# Antibody mutations against Galdieria L-dopachrome isomerase

A helical tyrosine, pressed by heavy-chain isoleucines in the starting model, marked the binding site on L-dopachrome isomerase from Galdieria. The binder was an antibody Fv. All structures and binding outcomes here were computed, and none was measured.

Target sequence: MPALIVTTNAFFTDEVLKQLLPQLSKNVAEALGKPEHYMCVGVTKATMIFGGSDEPCAFTTLSSIGSISRKSNEKVSAVVCDLLQKYLKVSPSRTYIQFTDSPPENFGHNSSTF

Starting Fv: VH: EVQLVESGGGLVQPGGSLRLSCAASGFTISRYDMHWVRQAPGKGLEWVGAIFYIPGLKNYADSVKGRFTISADTSKNTAYLQMNSLRAEDTAVYYCARGNIIGDKIKVDYWGQGTLVTVSS VL: DIQMTQSPSSLSASVGDRVTITCRASQVVFYYLAWYQQKPGKAPKLLIYAADNLESGVPSRFSGSGSGTDFTLTISSLQPEDFATYYCQQLYDPSSTFGQGTKVEIK

In silico complex, binder last:
């Protein structure tokens, strides 16, 4: 039950997001080994600095019930960084990703939990 | 006790329509995936389609896309398979089955006994 | 669609034999694979889910293994009541698919 939210100060258009969002959904779900139809993906814009600089940057959060490990996290990090660089021109060196392994009771859906 | 009971099968001519029902008891269908699976006489199992509880969407096998529609009535705790433009190759026993999600695992754990649909001139 | 290929299509074995049935996916399905038993005139019965999890009430002589594309159902000591057809199913893709089945006959 994975959810990924990208927060960035990079400029983007709706046309870029129409390409980026499906690529994030498909490739991150595959890197986690999760069916894509469980994947929820979002991209938000924020006023941000990183290392004292307002050059393009991103802070990404990934929550998942399971599939959070050093090995899978490295796969997801590579996938996310490649896509954010390609579509948003955010350098991997200016991208943070926080991974959270959620127990089922801490993940809500349809007015309940897992 | 979890039970699924299919009904509405019968003989229908090619090009005709038929509506199958799957009455559920012992659980609330809106909290589970509901699958339809068919088996032609002497043949293997063929997945027809499902309503997926997550993300609240439907999907169908290519062989039935555009002709079959899955729906549910939560007040009657019943799932339906509307079959239109029926063909001889749709002749099969039709099962409904419950998809259950436990943590990050999926199982199809309860099946009905099936209802026979015969498409013949 | 992800194609599921079972081997063998049929087999004959004696009571007490170890029986293995394989299932191969045309694309990676990770561990989203189930095994079913079906006897003539009956609905399928779930044996194994998520590749290697034994369903409640299923005898411990049944086990599943594998991940990714290659999966195996094993019956450690075949019993007369195990005469049936066995199917694998992938549940990774929203267009789910079954293998073509493996008929097990008891000598």
């Amino acid at each position: 039950m994975p959810a990924l939210i990208v927060t960035t100060n990079a400029f983007f258009t709706d046309e870029v997001l129409k390409q980026l969002l499906p690529q994030l959904s498909k490739n991150v779900a595959e890197a986690l080994g999760k069916p894509e139809h469980y994947m929820c993906v979002g991209v938000t814009k924020a006023t941000m600095i990183f290392g004292g600089s307002d050059e393009p940057c991103a802070f990404t959060t990934l929550s998942s019930i399971g599939s959070i490990s050093r090995k899978s996290n490295e796969k997801v990090s590579a996938v996310v960084c490649d896509l954010l660089q390609k579509y948003l021109k955010v350098s991997p060196s200016r991208t943070y990703i926080q991974f959270t392994d959620s127990p089922p009771e801490n993940f809500g859906h349809n007015s309940s939990t897992f | 006790e979890v039970q699924l009971v299919e009904s509405g099968g019968g003989l229908v001519q090619p090009g005709g329509s038929l509506r199958l029902s799957c009455a559920a008891s012992g659980f609330t269908i809106s909290r589970y995936d509901m699958h339809w699976v068919r088996q032609a006489p002497g043949k293997g199992l063929e997945w027809v389609g499902a309503i997926f509880y997550i993300p609240g969407l439907k999907n169908y096998a290519d062989s039935v896309k555009g002709r079959f529609t899955i729906s549910a009535d939560t007040s009657k705790n019943t799932a339906y398979l509307q079959m239109n433009s029926l063909r001889a190759e749709d002749t099969a026993v039709y099962y409904c089955a419950r998809g259950n999600i436990i943590g990050d695992k999926i199982k199809v754990d309860y099946w009905g006994q099936g209802t026979l649909v015969t498409v013949s001139s | 669609d992800i194609q599921m290929t079972q081997s063998p299509s049929s087999l004959s074995a004696s009571v007490g034999d170890r029986v293995t049935i394989t299932c191969r996916a045309s694309q990676v399905v990770f561990y989203y694979l189930a095994w079913y038993q079906q006897k003539p005139g009956k609905a399928p019965k779930l044996l194994i889910y998520a590749a290697d999890n034994l369903e409640s009430g299923v005898p411990s002589r049944f086990s599943g293994s594998g991940s990714g594309t290659d999966f195996t159902l094993t019956i450690s000591s075949l019993q007369p009541e195990d005469f049936a057809t066995y199917y694998c199913q992938q549940l990774y893709d929203p267009s789910s698919t079954f293998g073509q089945g493996t008929k097990v006959e008891i000598k």

Antibody residues are labelled HC (heavy chain) or LC (light chain) and numbered sequentially along each chain. Residues without a chain label belong to the target. Each mutant was made from, and compared with, the reference, meaning the best design up to that point.

## 1. HC P55N

HC P55, in CDR-H2, rested against target H37. With asparagine there, predicted binding was essentially unchanged, and the starting design remained the reference.

The new amide hydrogen-bonded to the H37 backbone, and the HC backbone gained bonds to H109 and N110. However, LC Y92 lost its bond to the K34 backbone and HC Y53 left N110, so gains and losses may have cancelled.

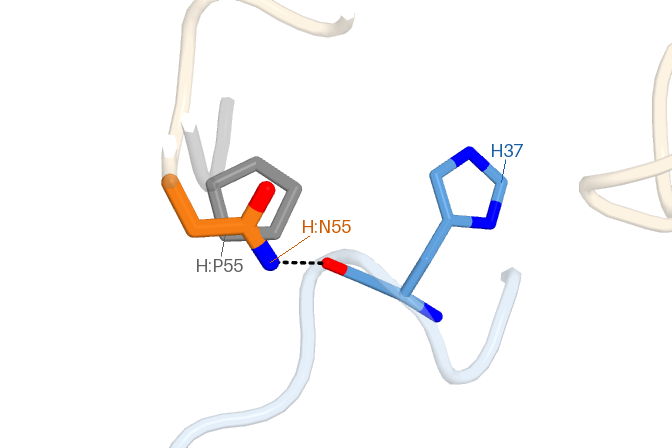
HC P55N beside target H37, with the old side chain in gray, the new one in orange and target residues in blue. Only one of the repeated predictions is pictured each time, with dashes for its possible hydrogen bonds; the text counts only contacts that most of the models share.

## 2. LC Y92E

LC Y92, in CDR-L3, lay against target K34 and P35 and hydrogen-bonded to the K34 backbone. The glutamate mutant was predicted to bind much more weakly and was dropped.

It could not be placed reliably on the target, leaving no contacts to interpret. An acid might seem a good partner for lysine, but it probably made a poor cover for the nonpolar P35 ring.

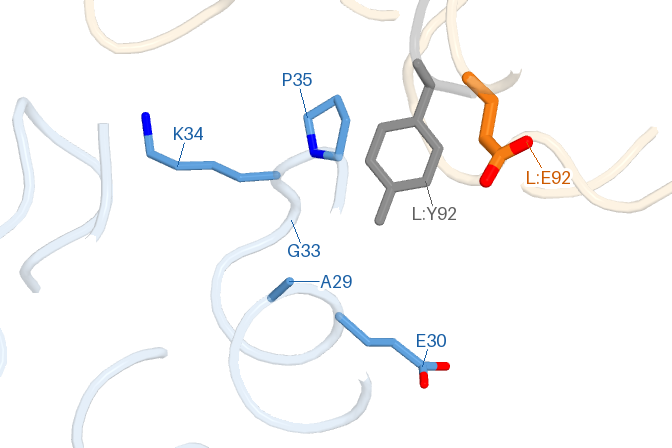
LC Y92E with target A29, E30, G33, K34 and P35.

## 3. HC D104F

HC D104, in CDR-H3, formed a salt bridge with target K34. The calculation neither favored nor disfavored phenylalanine, so aspartate stayed.

The ring settled against I65 and P104 of the target, while LC Y32 gained a hydrogen bond to the G33 backbone. These contacts apparently made up for the salt bridge.

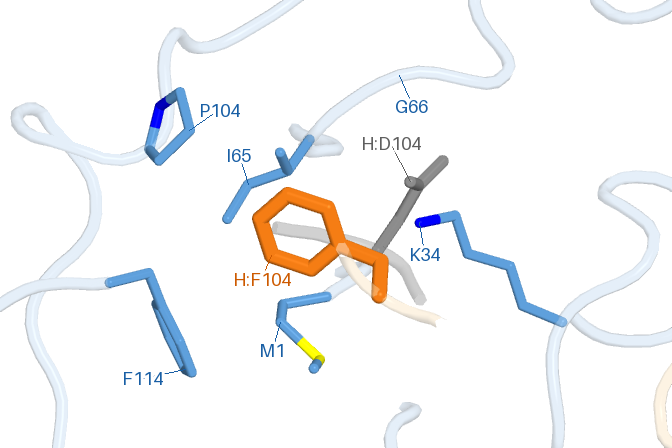
HC D104F among target M1, K34, I65, G66, P104 and F114.

## 4. LC Y92D

Aspartate replaced the LC tyrosine that covered target K34 and P35 and bonded to the K34 backbone. This mutant was strongly disfavored by the calculation and was not kept.

Again, no dependable binding arrangement emerged. The similar results for acids of different lengths suggested a problem with charge, perhaps the cost of removing water from a carboxylate, or repulsion from nearby target E30.

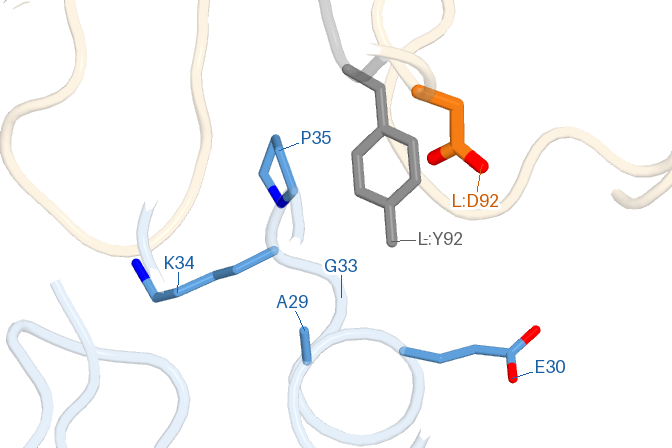
LC Y92D shown with target A29, E30, G33, K34 and P35.

## 5. HC I101Y

HC I101, in CDR-H3, leaned on target Y38. The tyrosine mutant was predicted to bind more tightly and became the reference.

HC Y101 kept the Y38 contact and also reached the target's N-terminal M1. Backbone hydrogen bonds appeared from HC S30 to N110, HC Y53 to H109 and HC D104 to Y38, although HC I54 left H109 and HC I106 left Y38. A broad aromatic ring probably fitted against methionine and tyrosine better than a compact branched chain, and may have helped seat the neighboring loops.

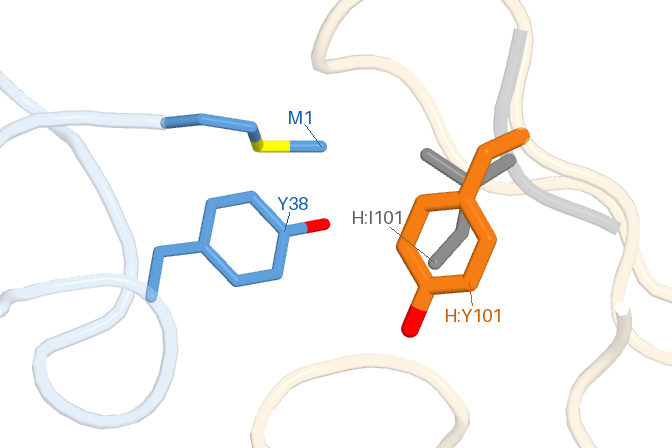
HC I101Y next to target M1 and Y38.

## 6. LC F30L

LC F30, in CDR-L1, lay over target E30 and G33. Leucine was expected to make a far weaker binder, and phenylalanine was retained.

The leucine touched only G33, and LC Y92 lost both its packing and its hydrogen bond with K34. Glycine leaves the backbone exposed, which suits a flat ring. The phenylalanine may therefore have both covered this patch and supported LC Y92.

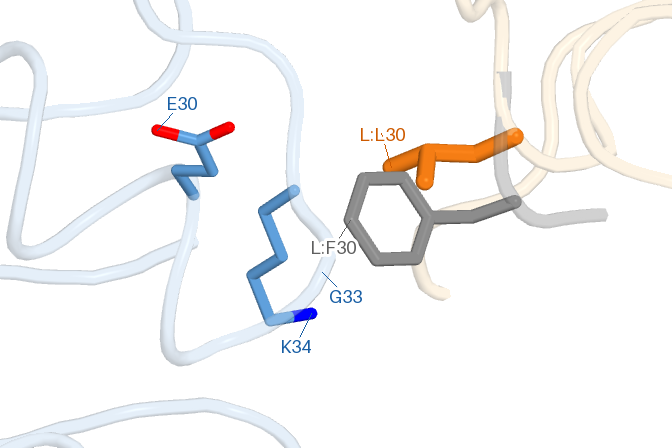
LC F30L near target E30, G33 and K34.

## 7. HC I54L

In the current reference, HC I54 of CDR-H2 nestled among target M1, Y38 and F114. Its isomer leucine was predicted to bind about equally well and was not adopted.

Leucine kept those partners and added H109, while the backbone bond from HC D104 to Y38 disappeared. This largely nonpolar pocket seemed to tolerate either branching pattern.

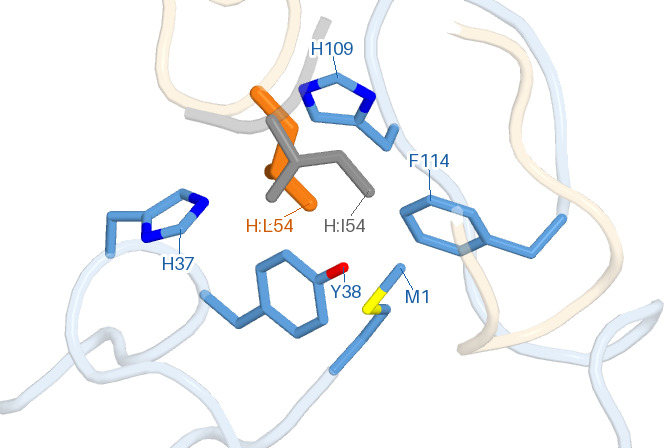
HC I54L surrounded by target M1, H37, Y38, H109 and F114.

## 8. LC P94T

LC P94, in CDR-L3, contacted target H37. The calculation favored threonine, and the mutation joined HC I101Y in the reference.

Threonine still sat against H37, and the new contacts arose on the other chain: HC F52 met H37, and the HC I54 backbone hydrogen-bonded to it. Removing the rigid proline may have let the loops settle around the histidine. Nothing pointed to a specific role for the hydroxyl.

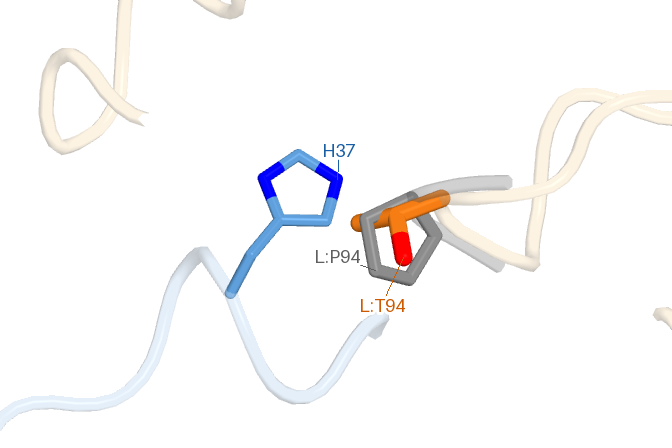
LC P94T alongside target H37.

## 9. HC Y101M

HC Y101 bridged target M1 and Y38. Exchanging it for methionine gave a mutant predicted to bind worse, so the tyrosine stayed.

Methionine touched M1, Y38 and also F114, while HC I54 regained H109 and HC I106 regained Y38. Yet HC F52 and the HC I54 backbone let go of H37, and HC D104 lost its backbone bond to Y38. A flexible chain could reach more partners but probably braced the interface less well than a rigid ring.

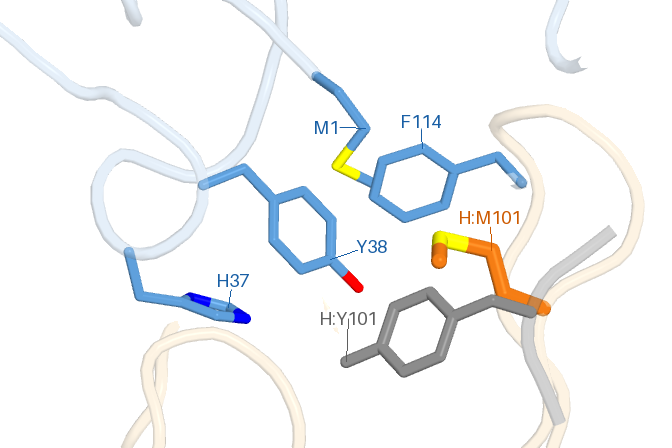
HC Y101M with target M1, H37, Y38 and F114.

## 10. HC L57R

HC L57, in CDR-H2, only grazed target H37. Arginine made no clear difference to predicted binding, and the reference was unchanged.

The arginine found no lasting partner, consistent with a peripheral position. H37 also lost its contact with HC F52 and its bond to the HC I54 backbone, suggesting that neither was essential.

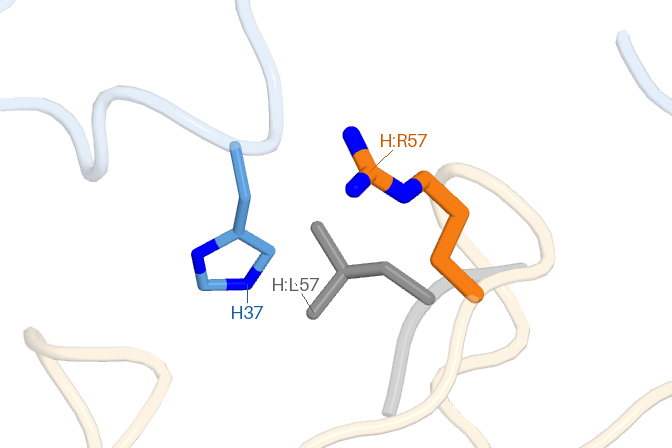
HC L57R in the vicinity of target H37.

## 11. HC I54V

HC I54 filled the space among target M1, Y38 and F114, with its backbone bonded to H37. The valine mutant was expected to be a stronger binder and took over as the reference.

Valine kept the same nonpolar partners. The backbone bond to H37 disappeared, as did the HC F52 contact with H37 and the HC D104 backbone bond to Y38, so the contacts did not explain the gain. Possibly the smaller side chain fitted more easily in a pocket whose walls it shared with HC Y101.

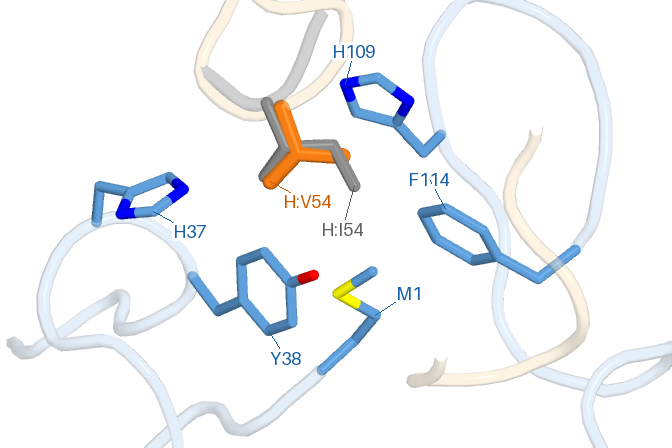
HC I54V amid target M1, H37, Y38, H109 and F114.

## 12. LC Y32H

LC Y32, in CDR-L1, lay against target P35 and Y38. With histidine, the antibody was predicted to bind more weakly, and the mutation was discarded.

Histidine kept P35 and hydrogen-bonded to the G33 backbone, but no longer reached Y38. LC Y92 lost its bond to K34, while HC F52 and the HC V54 backbone engaged H37. The larger tyrosine's span from P35 to Y38 was probably worth more than these new interactions.

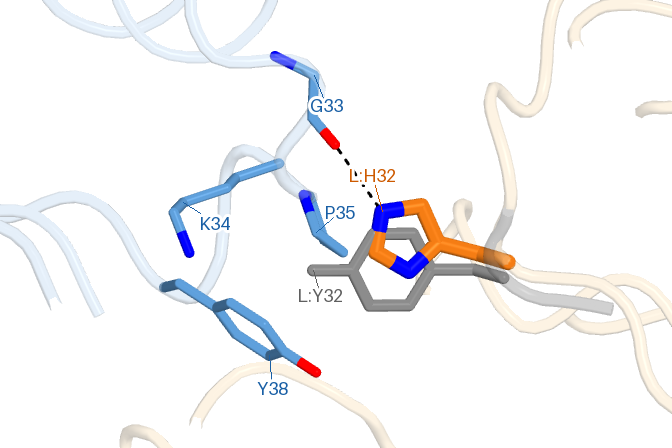
LC Y32H beside target G33, K34, P35 and Y38.

## 13. HC I29L

HC I29, in CDR-H1, had no persistent contact with the target. Predicted binding stayed about level with leucine, which was not carried forward.

Leucine made no stable contact either. A conservative exchange away from the interface presumably left the binding surface intact.

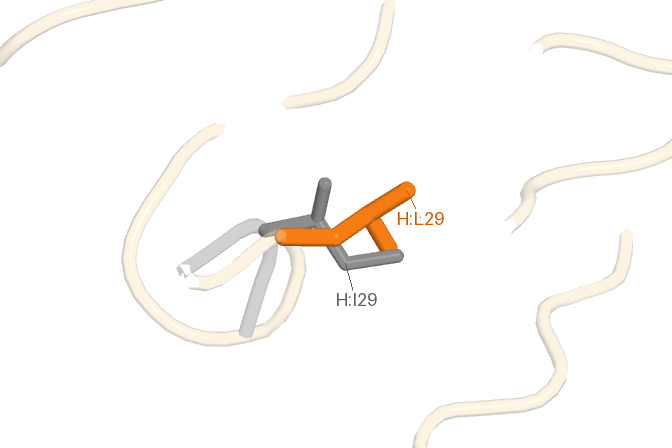
HC I29L, with no target residue near enough to be drawn.

## 14. HC V54T

HC V54 sat among target M1, Y38 and F114. The calculation heavily disfavored threonine, and valine was kept.

Threonine touched Y38 and H109 but lost M1 and F114. The HC Y53 backbone bond to H109 and the LC F30 contact with E30 also vanished. Threonine is close to valine in shape, so the likely cause was a hydroxyl replacing a methyl in a pocket that had accepted isoleucine, leucine and valine.

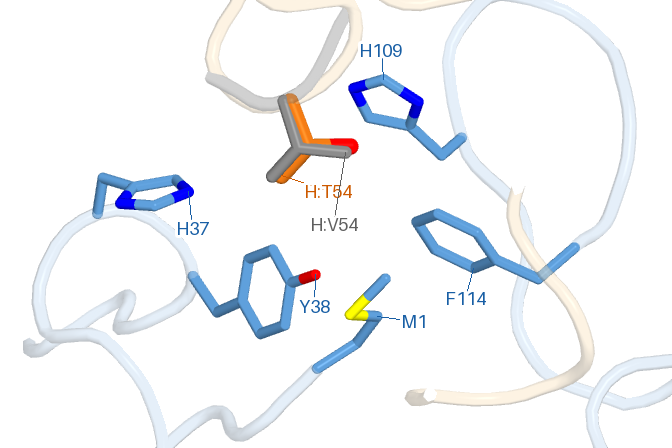
HC V54T with target M1, H37, Y38, H109 and F114.

## 15. LC T94L

LC T94 rested on target H37. Leucine was expected to be neither a stronger nor a weaker binder, so threonine remained.

Leucine touched the same histidine, and nothing else changed. The hydroxyl thus seemed dispensable, supporting the idea that the earlier gain came from removing proline.

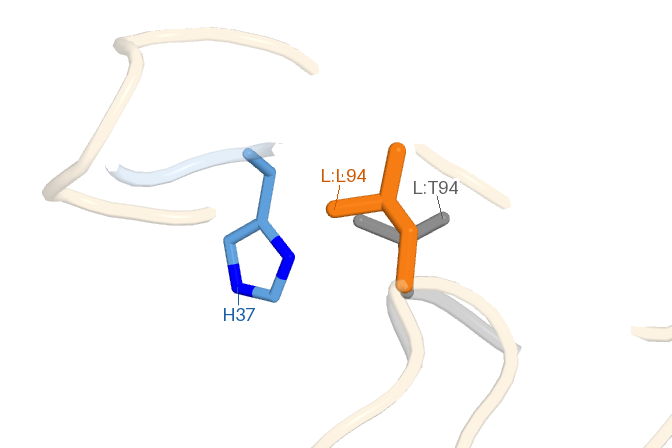
LC T94L next to target H37.

## 16. HC D104Y

HC D104 paired with target K34 and now also touched I65. The tyrosine mutant was predicted to bind far worse and was set aside.

The ring lay against I65 and G66 with no salt bridge to replace the old one. HC S30 lost its backbone bond to N110, and LC Y32 left Y38. Since phenylalanine had been tolerated, losing the charge was unlikely to be the whole explanation. The extra hydroxyl may have fitted badly, or the mutations adopted since then may have left less room for a ring.

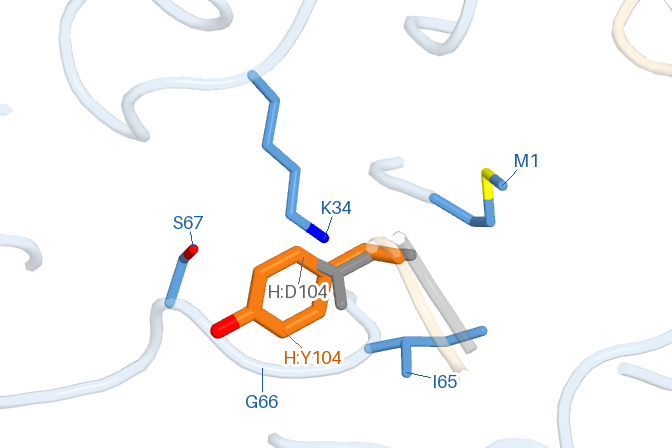
HC D104Y near target M1, K34, I65, G66 and S67.

## 17. LC Y92I

LC Y92 still covered target K34 and P35 and bonded to the K34 backbone. Isoleucine was predicted to bind about as tightly, and the reference stood.

Only the P35 contact survived, so neither the ring nor its hydrogen bond appeared necessary. Together with the acidic mutants, which were made in an earlier reference, this suggested that an uncharged surface against P35 mattered most.

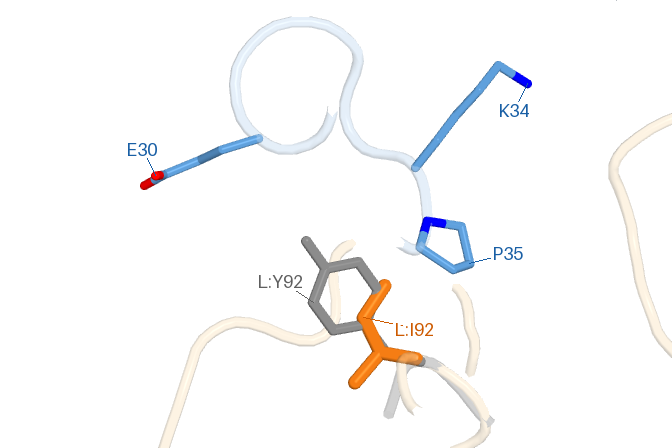
LC Y92I with target E30, K34 and P35.

## The resulting design

The best design overall was mutant 11, carrying HC I54V, HC I101Y and LC P94T. It was predicted to bind much more tightly than the starting Fv, and its interface was modelled with confidence.

Final Fv: VH: EVQLVESGGGLVQPGGSLRLSCAASGFTISRYDMHWVRQAPGKGLEWVGAIFYVPGLKNYADSVKGRFTISADTSKNTAYLQMNSLRAEDTAVYYCARGNYIGDKIKVDYWGQGTLVTVSS VL: DIQMTQSPSSLSASVGDRVTITCRASQVVFYYLAWYQQKPGKAPKLLIYAADNLESGVPSRFSGSGSGTDFTLTISSLQPEDFATYYCQQLYDTSSTFGQGTKVEIK

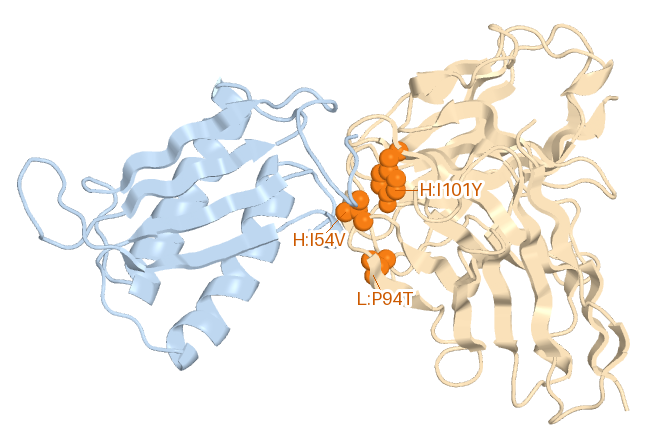
The whole final complex, with the target in pale blue, the antibody in pale orange and side chains that differ from the start as orange spheres.

## What this target wants from a binder

At the patch formed by target M1, Y38 and F114, the predictions favored a small nonpolar side chain at HC 54, ideally valine, together with tyrosine at HC 101. Along the target surface from E30 to Y38, they favored keeping the large rings of LC F30 and LC Y32, with tyrosine or isoleucine at LC 92 to cover P35. Beside H37, threonine at LC 94 was preferred to proline, and leucine served about as well.

HC D104 supplied a salt bridge to K34, though phenylalanine matched it in the starting design. HC S30, HC R31 and HC Y53 hydrogen-bonded to N110, S112 and H109, respectively, but were never mutated, so their importance was untested. The substitutions tried at HC 29, HC 55 and HC 57 made little predicted difference.

The calculations argued most strongly against acids at LC 92, threonine at HC 54, leucine at LC 30 and tyrosine at HC 104, and also against methionine at HC 101 and histidine at LC 32. Overall, they favored well-fitted nonpolar and aromatic surfaces, and extra hydrogen bonds alone did not reliably improve predicted binding.